A helical glutamate, ringed by four hydrogen-bonding residues from one nanobody loop, marked the binding site on this bacteriocin immunity protein from Burkholderiaceae. All structures were modelled, and every binding effect is a prediction rather than a measurement.

Target: MNRDELIVLIGRMRESNYASDEEAENDIEILNRNVADPYAMDYIFQKEYEDMSLEEVVDKILSYRPIQL

Starting nanobody: QVQLVESGGGLVQPGGSLRLSCAASGFTFGSFSMYGMGWFRQAPGQGLEAVAAISSGGSSTYYADSVKGRFTISRDNSKNTLYLQMNSLRAEDTAVYYCAATSRLLTTDADYFHYWGQGTLVTVSS

Predicted starting complex, target first:
């Protein structure tokens, strides 16, 4: 999933205009499958990140490194 | 600030029932419905055990083998509340029960739970 696709996904998640719980769970699964950062949803939804643009959130997610030397 | 507050614990006889509630607050963007939830417990002198978990929309659940058929996890996303119905209680169910929220759709791995309540004590004793 590329940067532009993540921006669209995360924008949809922040809007939270889902017609059903199943649509919301599908987007969470897409995020979990495509993103390694375990805190990605917190960057999307939590108050300390609420002023970050969608681009800034995505760039933070994509900068995650699970093993660092 | 995300806060999770458990209630409904207490003393009950073996074979009895209790319903635990977990009231959530502080989720921005109305995001409680986007987080998976779980109940964990810790008996005296024991490690933390995953009891039950439920996906963000409520479509999928997990139960520990020791509670299957007796306990039911549920959530009401319109009220920002998680529940655990505990039936046919046994002495070995005695523990402090914790509500927790995860960014994963569904997991029992405590390391993925970022928000935790302070716990409610359940004592099952004659």
């Amino acid at each position: 999933m590329n940067r532009d696709e993540l921006i669209v996904l995360i924008g949809r998640m922040r809007e939270s205009n889902y017609a059903s719980d199943e649509e919301a769970e599908n987007d969470i699964e897409i995020l979990n499958r495509n993103v390694a950062d375990p805190y990605a949803m917190d960057y999307i939804f939590q108050k300390e990140y609420e002023d970050m643009s969608l681009e800034e959130v995505v760039d933070k997610i994509l900068s995650y490194r699970p093993i660092q030397l | 600030q995300v806060q999770l507050v458990e209630s409904g614990g207490g003393l009950v006889q073996p074979g009895g029932s209790l319903r635990l509630s977990c009231a959530a607050s502080g989720f921005t963007f109305g995001s409680f419905s986007m987080y998976g939830m779980g109940w964990f417990r810790q008996a005296p002198g024991q490690g933390l055990e995953a009891v039950a978990a439920i996906s963000s929309g409520g479509s999928s659940t997990y139960y520990a083998d020791s509670v299957k058929g007796r306990f039911t996890i549920s959530r009401d996303n319109s009220k920002n509340t998680l529940y655990l119905q505990m039936n046919s209680l046994r002495a070995e169910d005695t523990a402090v029960y914790y509500c927790a929220a995860t960014s994963r759709l569904l997991t029992t791995d405590a390391d993925y739970f970022h928000y935790w309540g302070q716990g409610t004590l359940v004592t099952v004793s004659s």

Numbering ran sequentially along each chain, without an antibody scheme. The glutamate, target Glu25, faced the binder's CDR2. CDR1 covered target Phe45 and its neighbours, while CDR3 reached across target Ile28, Asn32, Pro38 and Asp42. Each round edited the best nanobody so far, called the parent.

## Round 1: Met34→Leu

Against the target, the CDR1 variant Met34→Leu was predicted to perform worse than the parent. Met34 had nestled among target Met13, Tyr18, Ala24, Ile28 and Phe45, whereas the variant could not be placed reliably. This largely hydrophobic patch may suit flexible methionine better than shorter, branched leucine. The edit was dropped.

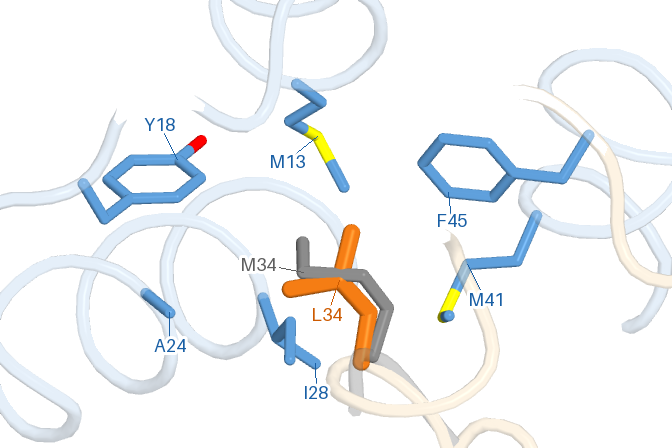
Met34→Leu beside target Met13, Tyr18, Ala24, Ile28 and Phe45, with the old side chain gray, the new one orange and target residues blue. The close-ups each come from a single predicted structure, whose polar contacts are dashed; the text follows the consensus of the predictions, so the two can differ.

## Round 2: Phe29→Ser and Tyr35→Arg

Next to the parent, the CDR1 variant with Phe29→Ser and Tyr35→Arg was predicted to bind far worse. Phe29 had rested against target Arg14 and Phe45. Tyr35 had touched target Met41 and Phe45 while hydrogen-bonding to Asp42 and Gln46. No dependable binding geometry emerged. Lost aromatic packing was a plausible cause, but the edits could not be judged separately, and both were discarded.

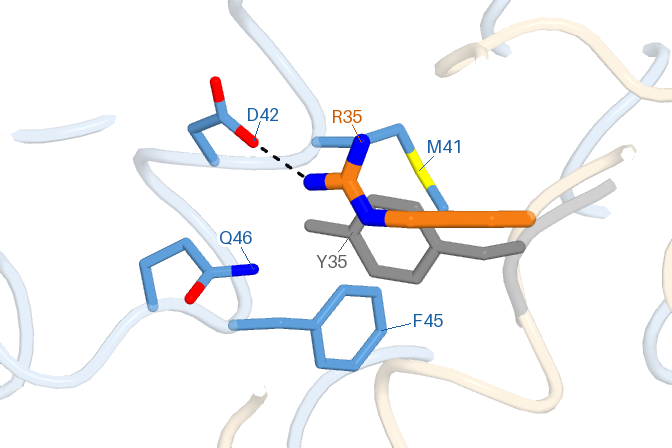
Tyr35→Arg beside target Met41, Asp42, Phe45 and Gln46.

## Round 3: Tyr35→Leu and Ser59→Gly

With Tyr35→Leu in CDR1 and Ser59→Gly in CDR2, computed target engagement fell far below the parent's. The new contacts were uncertain, but leucine lacks the hydroxyl that had reached target Asp42 and Gln46, and glycine lacks the one that had bonded to target Glu25. Either loss could have contributed, and the parent stayed.

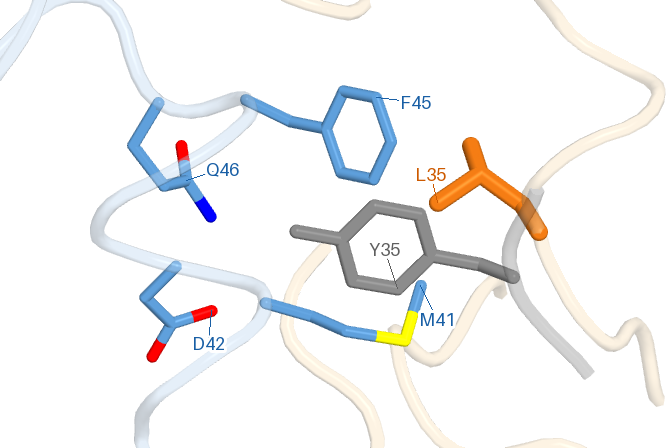
Tyr35→Leu beside target Met41, Asp42, Phe45 and Gln46.

## Round 4: Ser56→Arg and Leu105→His

Together, Ser56→Arg and Leu105→His weakened the predicted interaction. In CDR2, Ser56 had only grazed target Glu25 and Ile28. In CDR3, Leu105 had lain against target Glu25, Ile28 and Glu29, its backbone bonded to Asn32. The variant had no clear placement. A polar ring may have suited the leucine's site poorly, or arginine may have crowded the helix. Neither edit was kept.

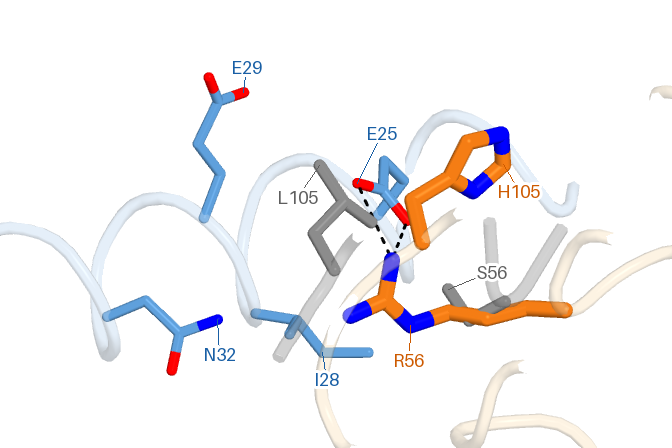
Leu105→His and Ser56→Arg beside target Glu25, Ile28, Glu29 and Asn32.

## Round 5: Phe27→Tyr and Phe29→Gln

The CDR1 variant with Phe27→Tyr and Phe29→Gln performed worse than the parent in the predictions. Phe27 had merely brushed target Gln46, while Phe29 had contacted target Arg14 and Phe45. Both edits added polarity, but without a trustworthy model of the complex, the contacts did not identify the cause. Both were set aside.

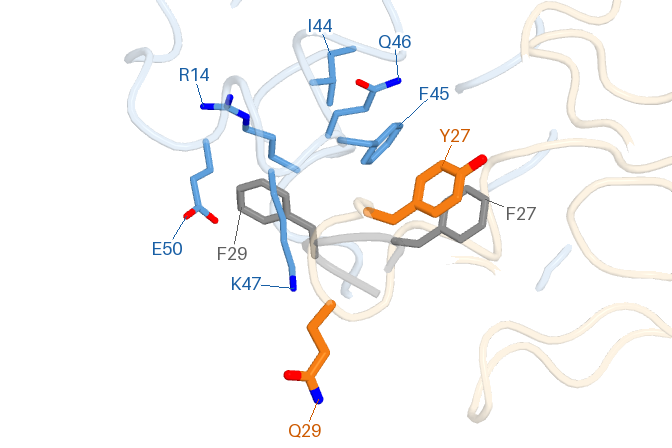
Phe29→Gln and Phe27→Tyr beside target Arg14, Phe45, Gln46 and Lys47.

## Round 6: Tyr35→Arg and Leu105→Thr

Compared with the parent, the variant with Tyr35→Arg and Leu105→Thr was expected to bind far worse. Its orientation on the target was unresolved. Arginine could in principle pair with target Asp42, but any such benefit apparently failed to offset replacing the tyrosine ring at target Met41 and shortening the side chain at target Ile28. The pair was rejected.

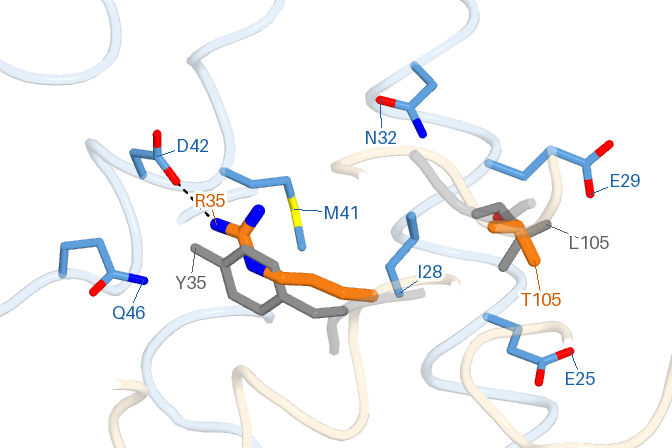
Leu105→Thr and Tyr35→Arg beside target Glu25, Ile28, Met41 and Asp42.

## Round 7: Ser31→His and Arg104→Tyr

Modelled engagement was reduced relative to the parent by Ser31→His in CDR1 and Arg104→Tyr in CDR3. Ser31 had sat against target Phe45, and Arg104 against target Asn32. The new rings may have been hard to accommodate, although neither could be located with confidence. The parent was retained.

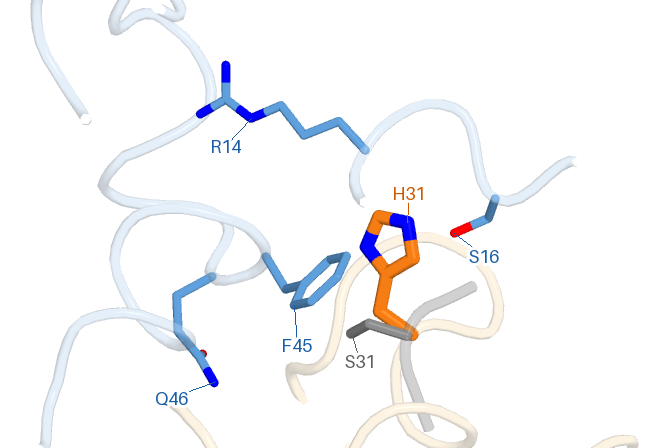
Ser31→His beside target Arg14, Ser16, Phe45 and Gln46.

## Round 8: Asp111→Tyr

The CDR3 edit Asp111→Tyr strengthened the predicted interaction. Aspartate had made no lasting contact, whereas tyrosine leaned on target Pro38. Aromatic rings often pack well against proline, and removing a negative charge may also have helped against this acidic target. The variant became the parent.

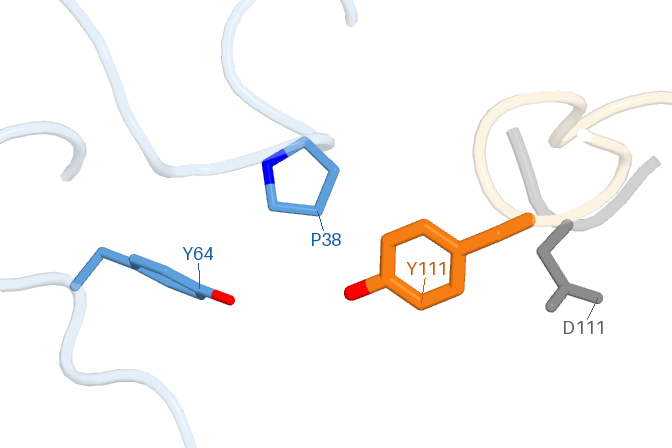
Asp111→Tyr beside target Pro38 and Tyr64.

## Round 9: Ser56→Gly

Against the target, the Ser56→Gly variant was predicted to perform worse than the new parent. Serine's faint contacts with target Glu25 and Ile28 did not explain this, and the variant gave no reliable complex. Glycine may have loosened the CDR2 turn around that glutamate. Ser56 stayed.

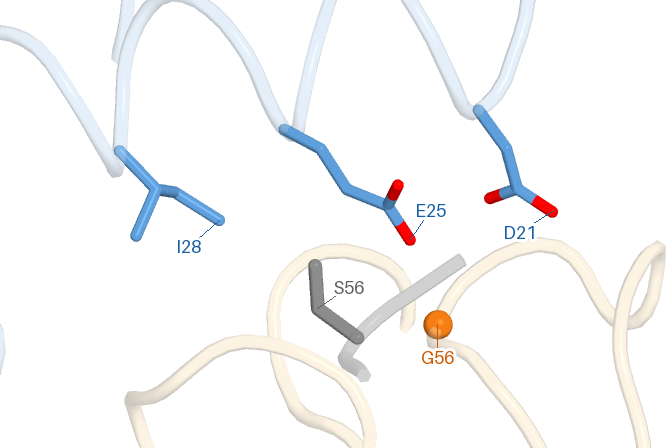
Ser56→Gly beside target Asp21, Glu25 and Ile28.

## Round 10: Met34→Leu

Next to the parent, which now carried Tyr111, the Met34→Leu variant was computed to bind far worse. Methionine had contacted target Ala24, Ile28 and Phe45, and leucine again left the binding geometry uncertain. The repeat suggested that this patch depended on side-chain shape as well as hydrophobicity. Met34 was kept.

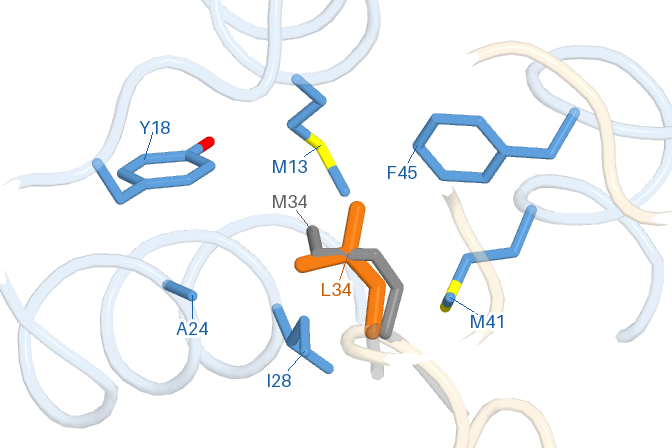
Met34→Leu beside target Ala24, Ile28, Met41 and Phe45.

## Round 11: Gly30→Asp and Gly57→Tyr

With Gly30→Asp in CDR1 and Gly57→Tyr in CDR2, predicted engagement was comparable to the parent's. Neither residue at binder position 30 touched the target consistently. Tyr57 preserved the glycine's backbone hydrogen bond to target Glu25 and added packing against target Asp21, Ala24 and Glu25. The extra contact brought the pair no evident advantage, and neither edit was carried forward.

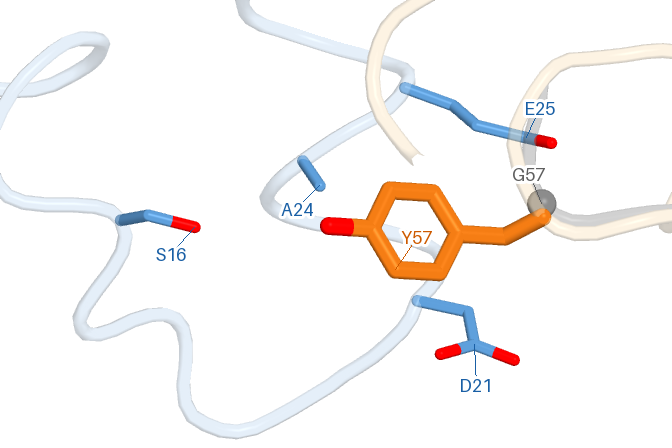
Gly57→Tyr beside target Asp21, Ala24 and Glu25.

## Round 12: Ser103→Phe and Arg104→Leu

The CDR3 edits Ser103→Phe and Arg104→Leu greatly weakened the modelled interaction. Ser103 had fitted against target Met41, hydrogen-bonding to the Pro38 backbone and, through its own backbone, to Asn32. Binder Arg104 had also touched that asparagine. The variant could not be positioned confidently. Phenylalanine removed a hydroxyl and may have overfilled a tight space, though the leucine could have contributed. Both edits were dropped.

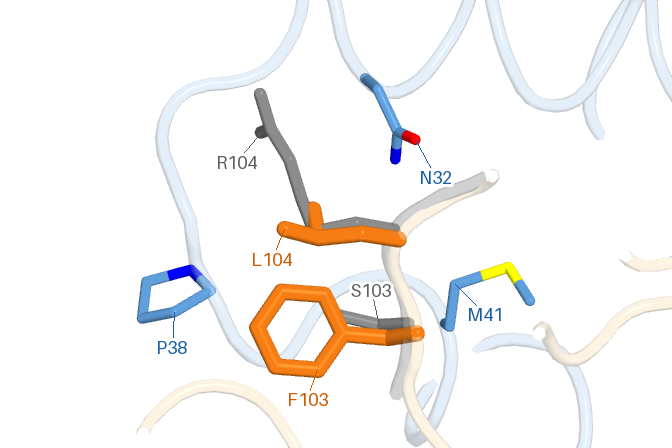
Ser103→Phe and Arg104→Leu beside target Asn32, Pro38 and Met41.

## Round 13: Phe29→Ser and Ser59→Arg

The variant with Phe29→Ser and Ser59→Arg was predicted to perform far better than the parent. Where Ser59 had hydrogen-bonded to target Glu25, Arg59 lay along target Asp21, Glu22 and Glu25 and formed salt bridges with both glutamates. Ser29 gave up the phenylalanine's contacts with target Phe45 and Glu50. Elsewhere, binder Thr28 gained packing and hydrogen bonds with target Gln46, and binder His114 lost its packing against target Pro38.

A long, positive side chain on this acidic stretch offered the likeliest explanation, although Ser29 might have helped CDR1 resettle, and neither edit was tested alone. Both passed into the new parent.

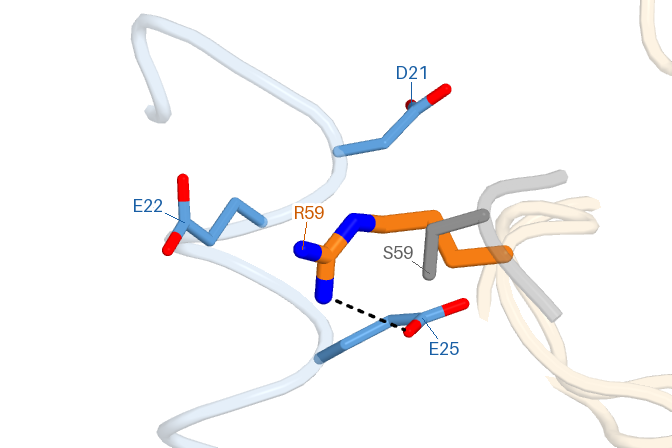
Ser59→Arg beside target Asp21, Glu22 and Glu25.

## Round 14: Tyr111→Leu

Next to this parent, the Tyr111→Leu variant was expected to bind about equally well. Tyrosine had touched target Pro38 and hydrogen-bonded to target Tyr64, whereas leucine held no persistent contact. Those interactions therefore seemed dispensable here, and the gain in round 8 may have owed more to removing aspartate. Tyr111 remained.

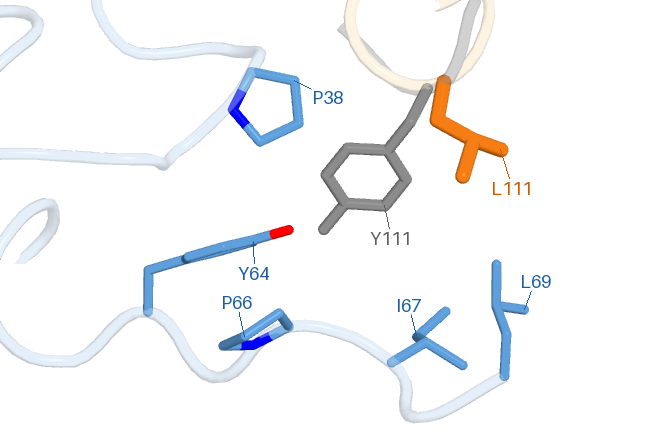
Tyr111→Leu beside target Pro38, Tyr64, Pro66 and Ile67.

## Round 15: Leu105→Ile

Computed engagement dropped far below the parent's with Leu105→Ile. Isoleucine still touched target Glu25 and Ile28, but lost the packing against target Glu29 and the backbone hydrogen bond to target Asn32. Contacts also shifted around target Phe45 to Lys47, where binder Thr28 lost its bonds to Gln46. Branching close to the backbone may have disturbed the seating of CDR3, which would also fit the threonine result in round 6. The edit was rejected.

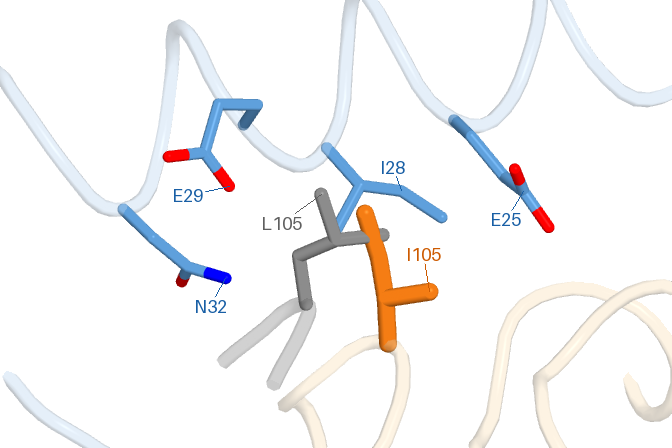
Leu105→Ile beside target Glu25, Ile28, Glu29 and Asn32.

## Round 16: Tyr115→Leu

The CDR3 edit Tyr115→Leu weakened the predicted interaction. Tyrosine had packed against target Asp42 and hydrogen-bonded to it, while leucine only skimmed target Asp42 and Gln46. Binder Thr28 again let go of target Gln46, and new contacts from binder Val2, Gly26 and Thr28 apparently did not compensate. The carboxylate probably favored tyrosine's reach and hydroxyl, and the parent stood.

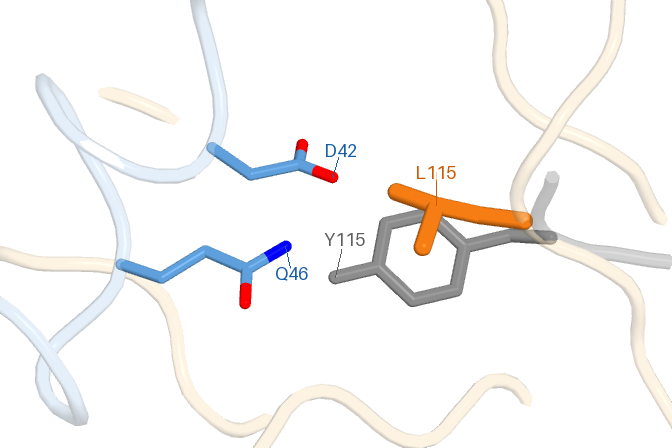
Tyr115→Leu beside target Asp42 and Gln46.

## The resulting design

The best design came from round 13. It carried Phe29→Ser, Ser59→Arg and Asp111→Tyr, had a confidently modelled interface and was predicted to bind far better than the starting nanobody.

Final nanobody: QVQLVESGGGLVQPGGSLRLSCAASGFTSGSFSMYGMGWFRQAPGQGLEAVAAISSGGRSTYYADSVKGRFTISRDNSKNTLYLQMNSLRAEDTAVYYCAATSRLLTTDAYYFHYWGQGTLVTVSS

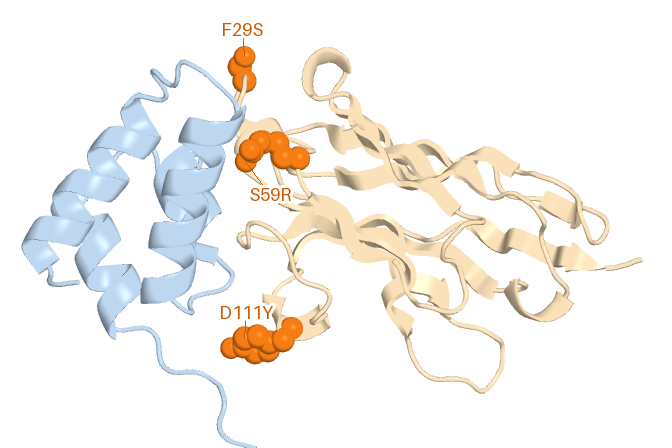
The whole final complex, with the target pale blue, the binder pale orange and side chains that differ from the start as orange spheres.

## What the predictions favored

The predictions favored a binder that met the target's acidic side chains with hydrogen-bond donors and well-placed positive charge. Binder Ser55, the Gly57 and Gly58 backbones and Arg59 surrounded target Glu25, with the arginine also reaching target Glu22. Binder Tyr35, His114 and Tyr115 converged on target Asp42. Around target Ile28, hydrophobic shape appeared decisive: unbranched methionine was preferred at binder position 34 and leucine at 105, even over close chemical relatives.

In the binder, the predictions argued against glycine at 56, leucine at 115 and aspartate at 111, where tyrosine and leucine served similarly. Paired edits suggested, less directly, that positions 29, 30 and 57 could tolerate change. They also favored keeping small serines at 31 and 103 and arginine at 104, and avoiding the loss of the ring and hydroxyl of Tyr35, since every variant lacking them was predicted to bind far worse.